A binder for this site on serine acetyltransferase from Solirubrobacterales must cope with mixed chemistry. A helical surface rich in leucine, phenylalanine and proline lies alongside positively charged side chains and partly polar loops. The problem is to cover the greasy parts while leaving charges and backbone groups with partners. All structures and binding outcomes here are computer predictions, not measurements.

The target sequence is: MSGTSALVALRADVRRYAPRELLTEPALWAIAVYRLGRFTLELPRPVRLALFPVYGALHLAVSLLTGISIPKSAEIGPGLRIFHFGGIIIHPASRMGANVTMGHGVTLGVREHRDGAPVIEDDVVLSAYAQVLGGVRVGRGAKVGAMTVVLDDVPAGATVAGIPARVVGRRDRTADPAEQF

The starting design, a 63-residue minibinder that contacts the target through two helices, is: DDDDDELDEEFNDEWDEMNEQLLHDAMAILADPDHSLLDNLRRVIFLHFRYTIDFYVDFFRRR

Predicted starting complex, target first:
């Protein structure tokens, strides 16, 4: 996230959703609470400390209701789009760029013997149940196929699939991205 | 100020850690079939309150 404004990022997130989805999509509620958490970090310490319990309550509620846990320490660029809900776990040290799209069941986590948490670059698509583990970089515009386990870096623009992930193509010109979720 | 930034980072990291434990414990409470949903929700609200107070007391007592 390049700017200081969680509100600018949230507005970009909201623009990824149709107007009718704004009240009915659980993922947007989880994203909004995440951005509130980021917003609290921008505030003066006395205000921040007073708001942390409120944020905590909201984070707990949205995590339990949606199955989406996005901690405030994860740095996520604007325009996050999540399809569906449930089973989404993002490690606090994770970094994601702008306009990332993900399905349900996605894990961004750490693993033994590979320091760090995942770095997801701009415009990456993480299909349902993609598991990205360790300090790997998923390059700009890459697509991670459904149920794929990423244990090594993914080149920009590549499509990867399998366990462990392997490159299976480049730029999917014919696929409808919405149907992959 | 470098000292303030380090304290804020430590606070934020520990807060996230506490929240993950709280979420885990809250899920266990809500899965308890021996209590009503309303009773389990009250237990989770109390747990959040307890975790929050204990966190602030412990963090600032160590400083």
């Amino acid at each position: 996230m390049s700017g200081t404004s969680a509100l600018v990022a949230l507005r970009a997130d909201v623009r990824r959703y149709a107007p009718r989805e704004l009240l009915t999509e659980p993922a947007l509620w989880a994203i909004a609470v995440y951005r509130l958490g980021r917003f609290t970090l921008e505030l003066p310490r006395p205000v921040r400390l007073a708001l942390f319990p409120v944020y905590g309550a909201l984070h707990l509620a949205v995590s339990l209701l949606t199955g989406i846990s996005i901690p405030k320490s994860a740095e996520i660029g604007p325009g996050l789009r999540i399809f569906h809900f449930g089973g989404i776990i993002i490690h606090p040290a994770s970094r994601m760029g702008a306009n990332v799209t993900m399905g349900h069941g996605v894990t961004l986590g750490v693993r033994e013997h590979r320091d760090g948490a995942p770095v997801i670059e701009d415009d990456v698509v993480l299909s349902a149940y993609a598991q990205v583990l360790g300090g790997v970089r998923v390059g700009r515009g890459a697509k991670v196929g459904a149920m794929t386990v990423v244990l090594d870096d993914v080149p920009a623009g590549a499509t990867v699939a399998g366990i462990p992930a392997r490159v299976v193509g480049r730029r999917d010109r014919t696929a409808d991205p919405a149907e992959q979720f | 100020d470098d000292d303030d930034d380090e304290l804020d980072e430590e606070f934020n990291d520990e807060w996230d850690e506490m929240n993950e434990q709280l979420l885990h414990d809250a899920m266990a409470i809500l899965a308890d079939p021996d209590h009503s949903l309303l009773d389990n929700l009250r237990r989770v609200i109390f747990l959040h309150f307890r975790y929050t107070i204990d966190f602030y007391v412990d963090f600032f007592r160590r400083r």

Each round makes substitutions in the parent, the best design so far.

Do N19A, V44A and Y56R together strengthen the binder's hold on the target? No, predicted binding gets far weaker. Binder Asn19 and Val44 only graze the target, whereas Tyr56, on the second helix, lies against target Leu49 and Pro53 and hydrogen-bonds to the Leu49 backbone. The variant cannot be placed reliably. Putting a charge on that greasy patch is the likeliest cause, though the three substitutions are not separated.

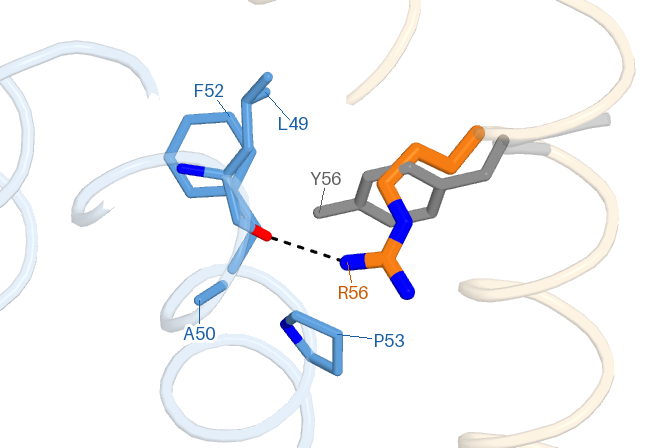
Y56R near target Leu49, Phe52 and Pro53, with the old side chain gray, the new one orange and target residues blue. Throughout, dashed lines are the polar contacts of just the one model drawn; some don't hold up in repeat predictions, and the text doesn't count them.

How would you describe the impact of L7I with E20M on binding? Negligible, most likely, so the parent stays. Position 7, on the first helix, makes no lasting contact with either side chain. Binder Glu20 hydrogen-bonds to target Ser69, which methionine only brushes, so that bond appears dispensable.

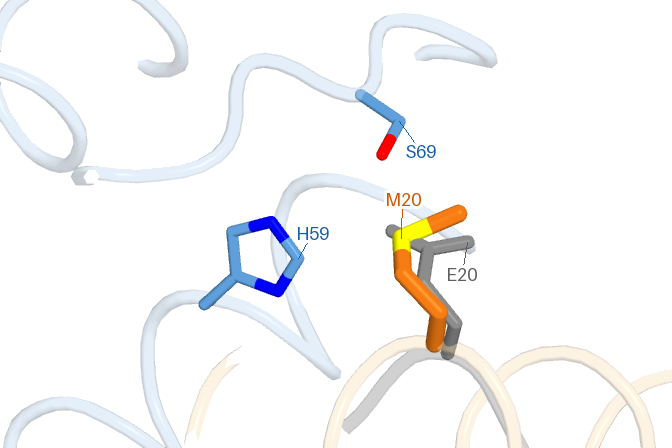
E20M beside target His59 and Ser69.

Is N19I deleterious to binding? No, it is predicted to be neutral, and it is not kept. Binder Asn19 skims target Tyr55, Gly56 and His59, while the greasier isoleucine settles against His59. Meanwhile binder Ala26 loses its contact with target Leu64, so gain and loss may cancel.

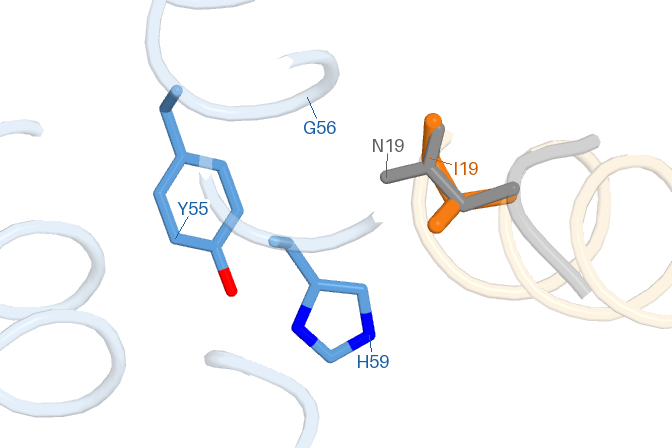
N19I with target Tyr55, Gly56 and His59.

Relative to the parent, is the D8V variant a tighter or a looser binder? Looser, in the prediction. Binder Asp8, early in the first helix, forms salt bridges with target Arg45 and Arg48. Valine offers them no negative charge, which probably explains why no dependable binding position emerges.

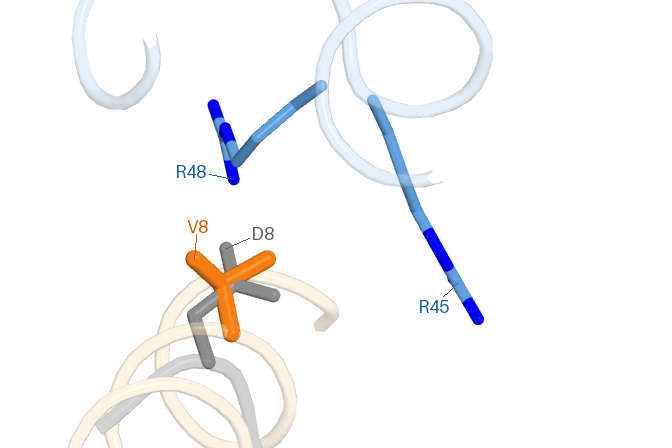
D8V facing target Arg45 and Arg48.

Would Y56K be a step backward for this binder? Yes, modelled binding worsens greatly, and the arrangement of the complex becomes uncertain. This time binder Tyr56 changes alone. Lysine can donate a hydrogen bond, but it has no flat ring to lay over target Leu49 and Pro53, and its charge is probably costly to bury there.

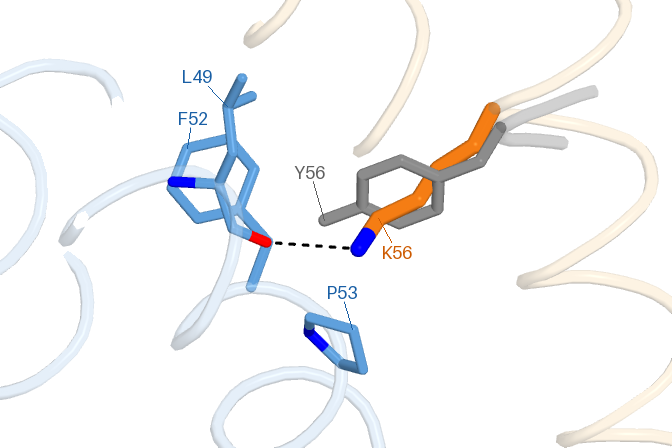
Y56K next to target Leu49, Phe52 and Pro53.

Would N12D with H48I help or hurt the interaction? The pair is predicted to hurt badly. Binder Asn12 rests on target Phe52 and makes a backbone hydrogen bond with Lys72. On the second helix, His48 covers target Gly56 and Ala57 and hydrogen-bonds to the Pro53 backbone. With no trustworthy model of the variant, the fault could lie in a new charge beside Phe52, a branched side chain replacing the flat histidine, or both.

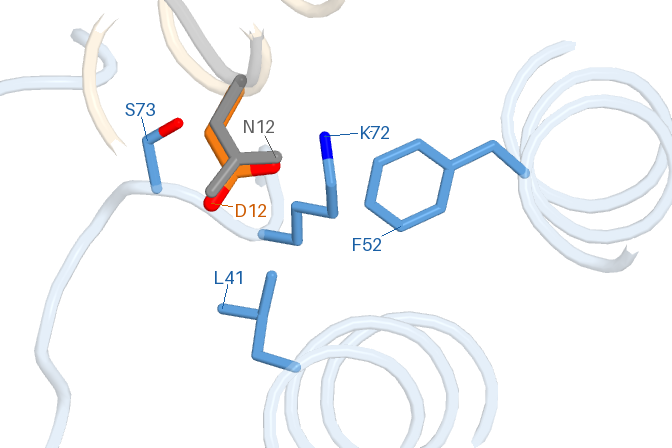
N12D among target Leu41, Phe52, Lys72 and Ser73.

Does A26L strengthen the binder's grip? No, computed binding gets weaker, and the binder finds no settled position. Binder Ala26, late in the first helix, touches target Leu64. Leucine suits that neighbor chemically, so the trouble is probably its bulk.

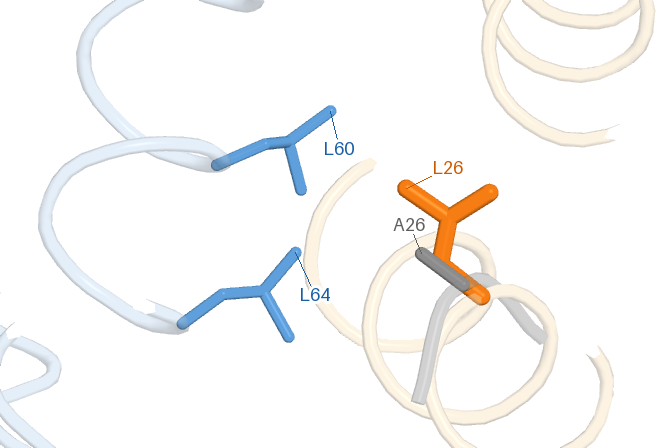
A26L near target Leu60 and Leu64.

What is the impact of W15Y combined with Y56R? Strongly negative, most likely. Binder Trp15 lies over target Phe52 and Pro53, and Tyr56 over Leu49 and Pro53, so both rings on this patch change at once. No reliable complex results. Since lysine alone at position 56 is so damaging, arginine could account for the loss, leaving W15Y unjudged.

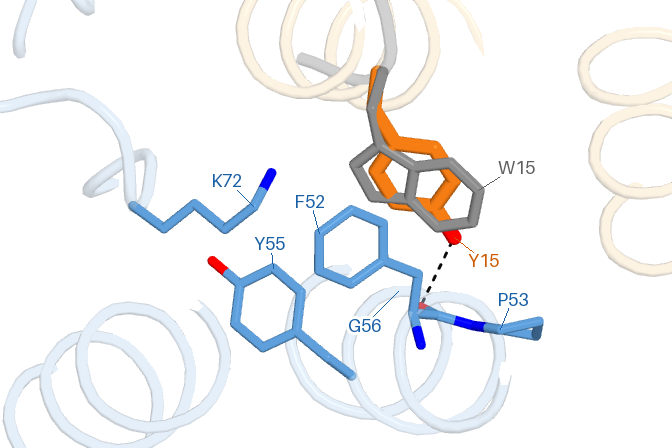
W15Y with target Phe52, Pro53, Tyr55, Gly56 and Lys72.

Is D13Y deleterious to binding? No, it is predicted to be advantageous, and the variant becomes the parent. Binder Asp13, on the first helix, hardly reaches target Ser73, but tyrosine extends to Pro92 in a target loop. Aromatic rings fit well against proline. Binder Asn12 also gains hydrogen bonds to target Lys72 and Ser73, and Asp16 to the Lys72 backbone, so the benefit may include better seating of the neighbors.

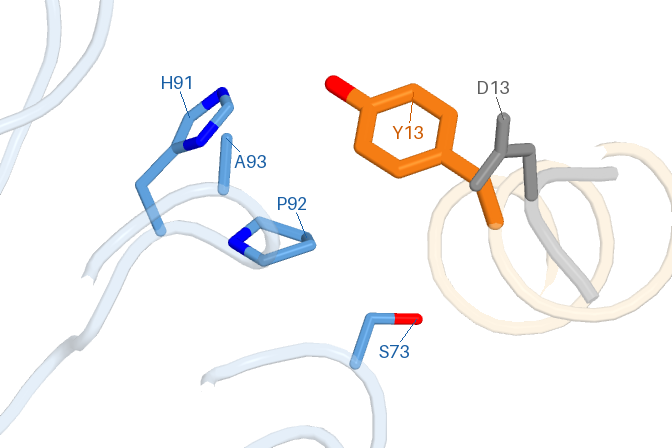
D13Y beside target Ser73, His91, Pro92 and Ala93.

Compared with the Tyr13 parent, is the variant with L23T and A26V tighter or looser? It is expected to be looser. Binder Leu23 nestles against target Leu60, Ser63 and Leu64, while Ala26 now only skims the two leucines. The variant's placement is uncertain. Threonine brings a hydroxyl to a greasy spot and valine adds bulk where leucine fares poorly, so either could be responsible.

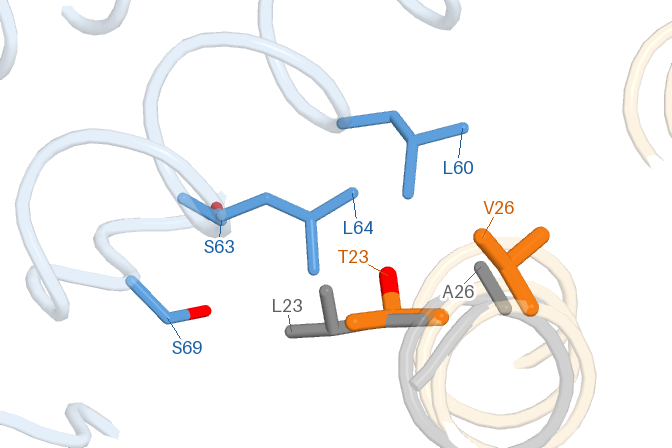
L23T and A26V near target Leu60, Ser63 and Leu64.

Would D4N with A26L be a step backward? Yes, predicted binding worsens, with no well-defined complex. Neutral asparagine cannot keep binder Asp4's salt bridge to target Arg45. However, A26L, near target Leu60 and Leu64, is harmful alone in the earlier parent, so this round cannot tell us what that bridge is worth.

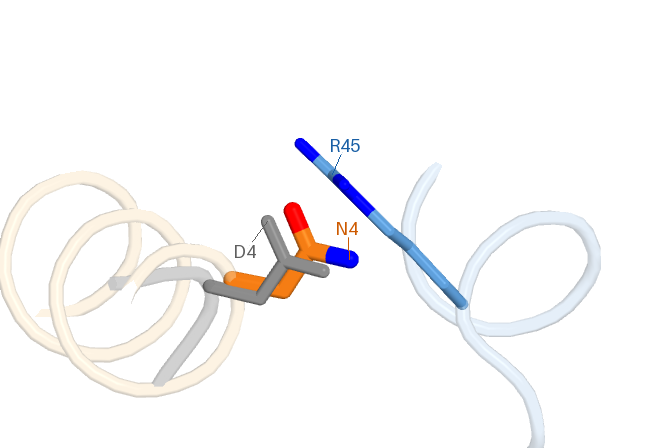
D4N facing target Arg45.

Would W15Y by itself help or hurt the interaction? It helps in the model and is carried forward alongside Tyr13. Binder Trp15 covers target Phe52 and Pro53. Tyrosine keeps the Phe52 contact, reaches Gly56 and adds a hydrogen bond to the Phe52 backbone. That pairing of ring and hydroxyl plausibly outweighs binder Asn12 losing its close fit against target Lys72 and its bond to Ser73. The result also points to Y56R as the problem in the earlier pair, although the parent differs.

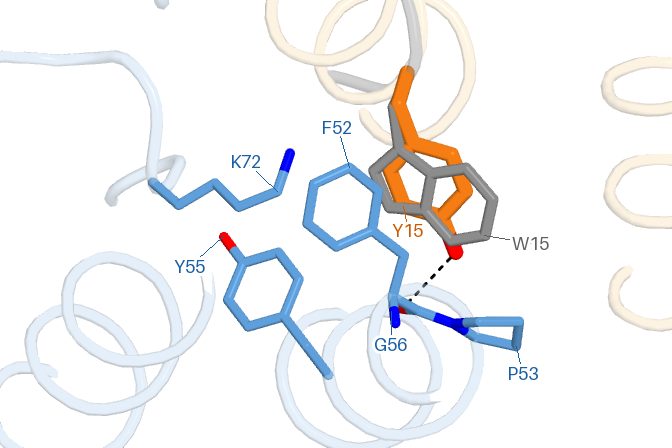
W15Y among target Phe52, Pro53, Tyr55, Gly56 and Lys72.

Do M27Q and H48F strengthen the hold on the target? Yes, they strengthen predicted binding, and both join the parent. Binder position 27 just grazes target Leu64 before and after. His48, which in this parent no longer hydrogen-bonds to target Pro53, lies on Gly56 and Ala57, and phenylalanine extends that coverage to Pro53 and Leu60. A nonpolar ring over these small residues is the likelier source of the gain, though it is not tested alone.

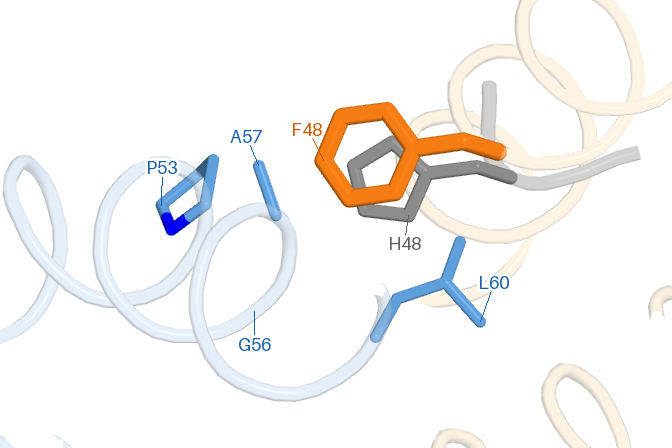
H48F with target Pro53, Gly56, Ala57 and Leu60.

How would you describe the impact of E20M, L23V and T52Q together? Positive, most likely, and all three are kept. Binder Met20 trades glutamate's hydrogen bond to target Ser69 for nonpolar contact with Pro92. Val23 holds target Leu60 and Ser63 but gives up Leu64, and Gln52 has less contact with target Pro53 than threonine does. Elsewhere, binder Tyr15 sits more firmly on target Gly56, while Asn19 slips off His59. Met20 is a tempting explanation, but it misses Pro92 in the earlier neutral pair, and credit cannot be assigned.

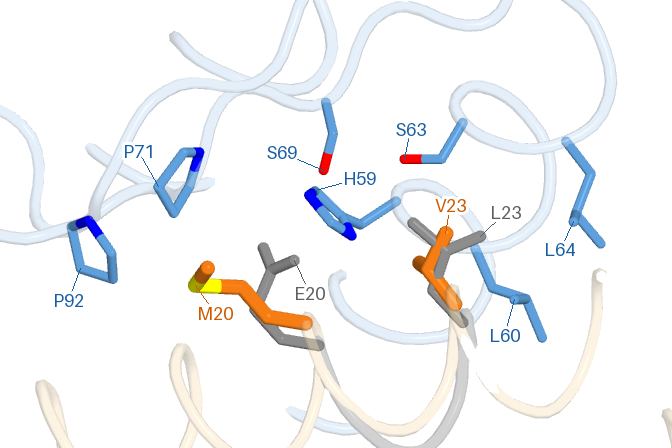
L23V and E20M near target Leu60, Ser63, Leu64, Ser69 and Pro92.

Are D4Y, Y15L and F59A together deleterious? No, they are computed to be neutral, and the parent stands. Binder Tyr4 loses aspartate's salt bridge to target Arg45. Leu15 still touches target Phe52 but loses the backbone hydrogen bond and the contacts with Tyr55 and Gly56, and binder Asn12 leaves Phe52. Binder position 59 has no persistent contact either way. These losses do not explain the unchanged outcome.

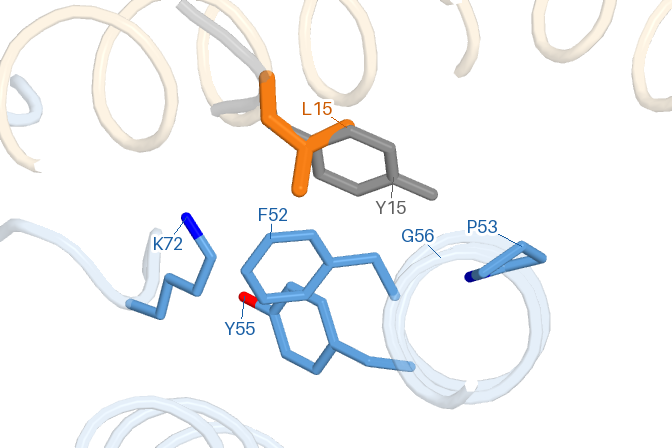
Y15L beside target Phe52, Tyr55 and Gly56.

The best design carries D13Y, W15Y, E20M, L23V, M27Q, H48F and T52Q. It is predicted to bind far better than the start, through a confidently modelled interface.

Its sequence is: DDDDDELDEEFNYEYDEMNMQLVHDAQAILADPDHSLLDNLRRVIFLFFRYQIDFYVDFFRRR

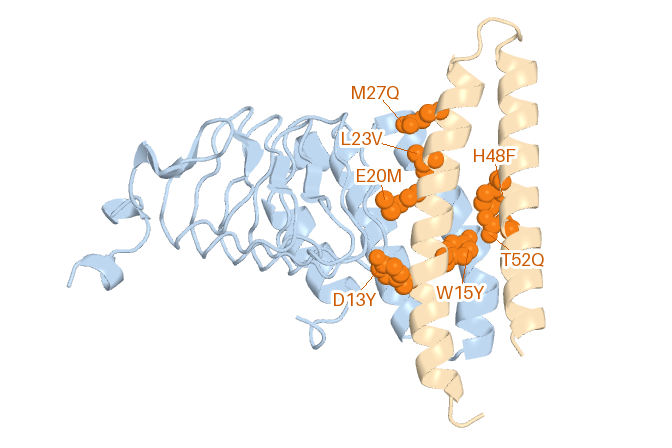
The final complex, with the target pale blue, the binder pale orange and side chains that differ from the start as orange spheres.

For this target, the predictions favor aromatic rings over the greasy helix: binder Tyr56 at target Leu49 and Pro53, Tyr15 at Phe52 and Gly56, and, with less direct evidence, Phe48 over Gly56, Ala57 and Leu60. Binder Phe11, Leu22, Val23 and Leu30 complete this nonpolar face. At the loops, they favor binder Tyr13 against target Pro92, with Met20 alongside, while Asn12 and Asp16 supply polar partners for target Lys72 and Ser73. Binder position 8 is best kept acidic for target Arg45 and Arg48, whereas Asp4 and the ring at position 15 appear more negotiable. The main things to avoid are positive charge at binder position 56, a greasy replacement for Asp8, and extra bulk at Ala26.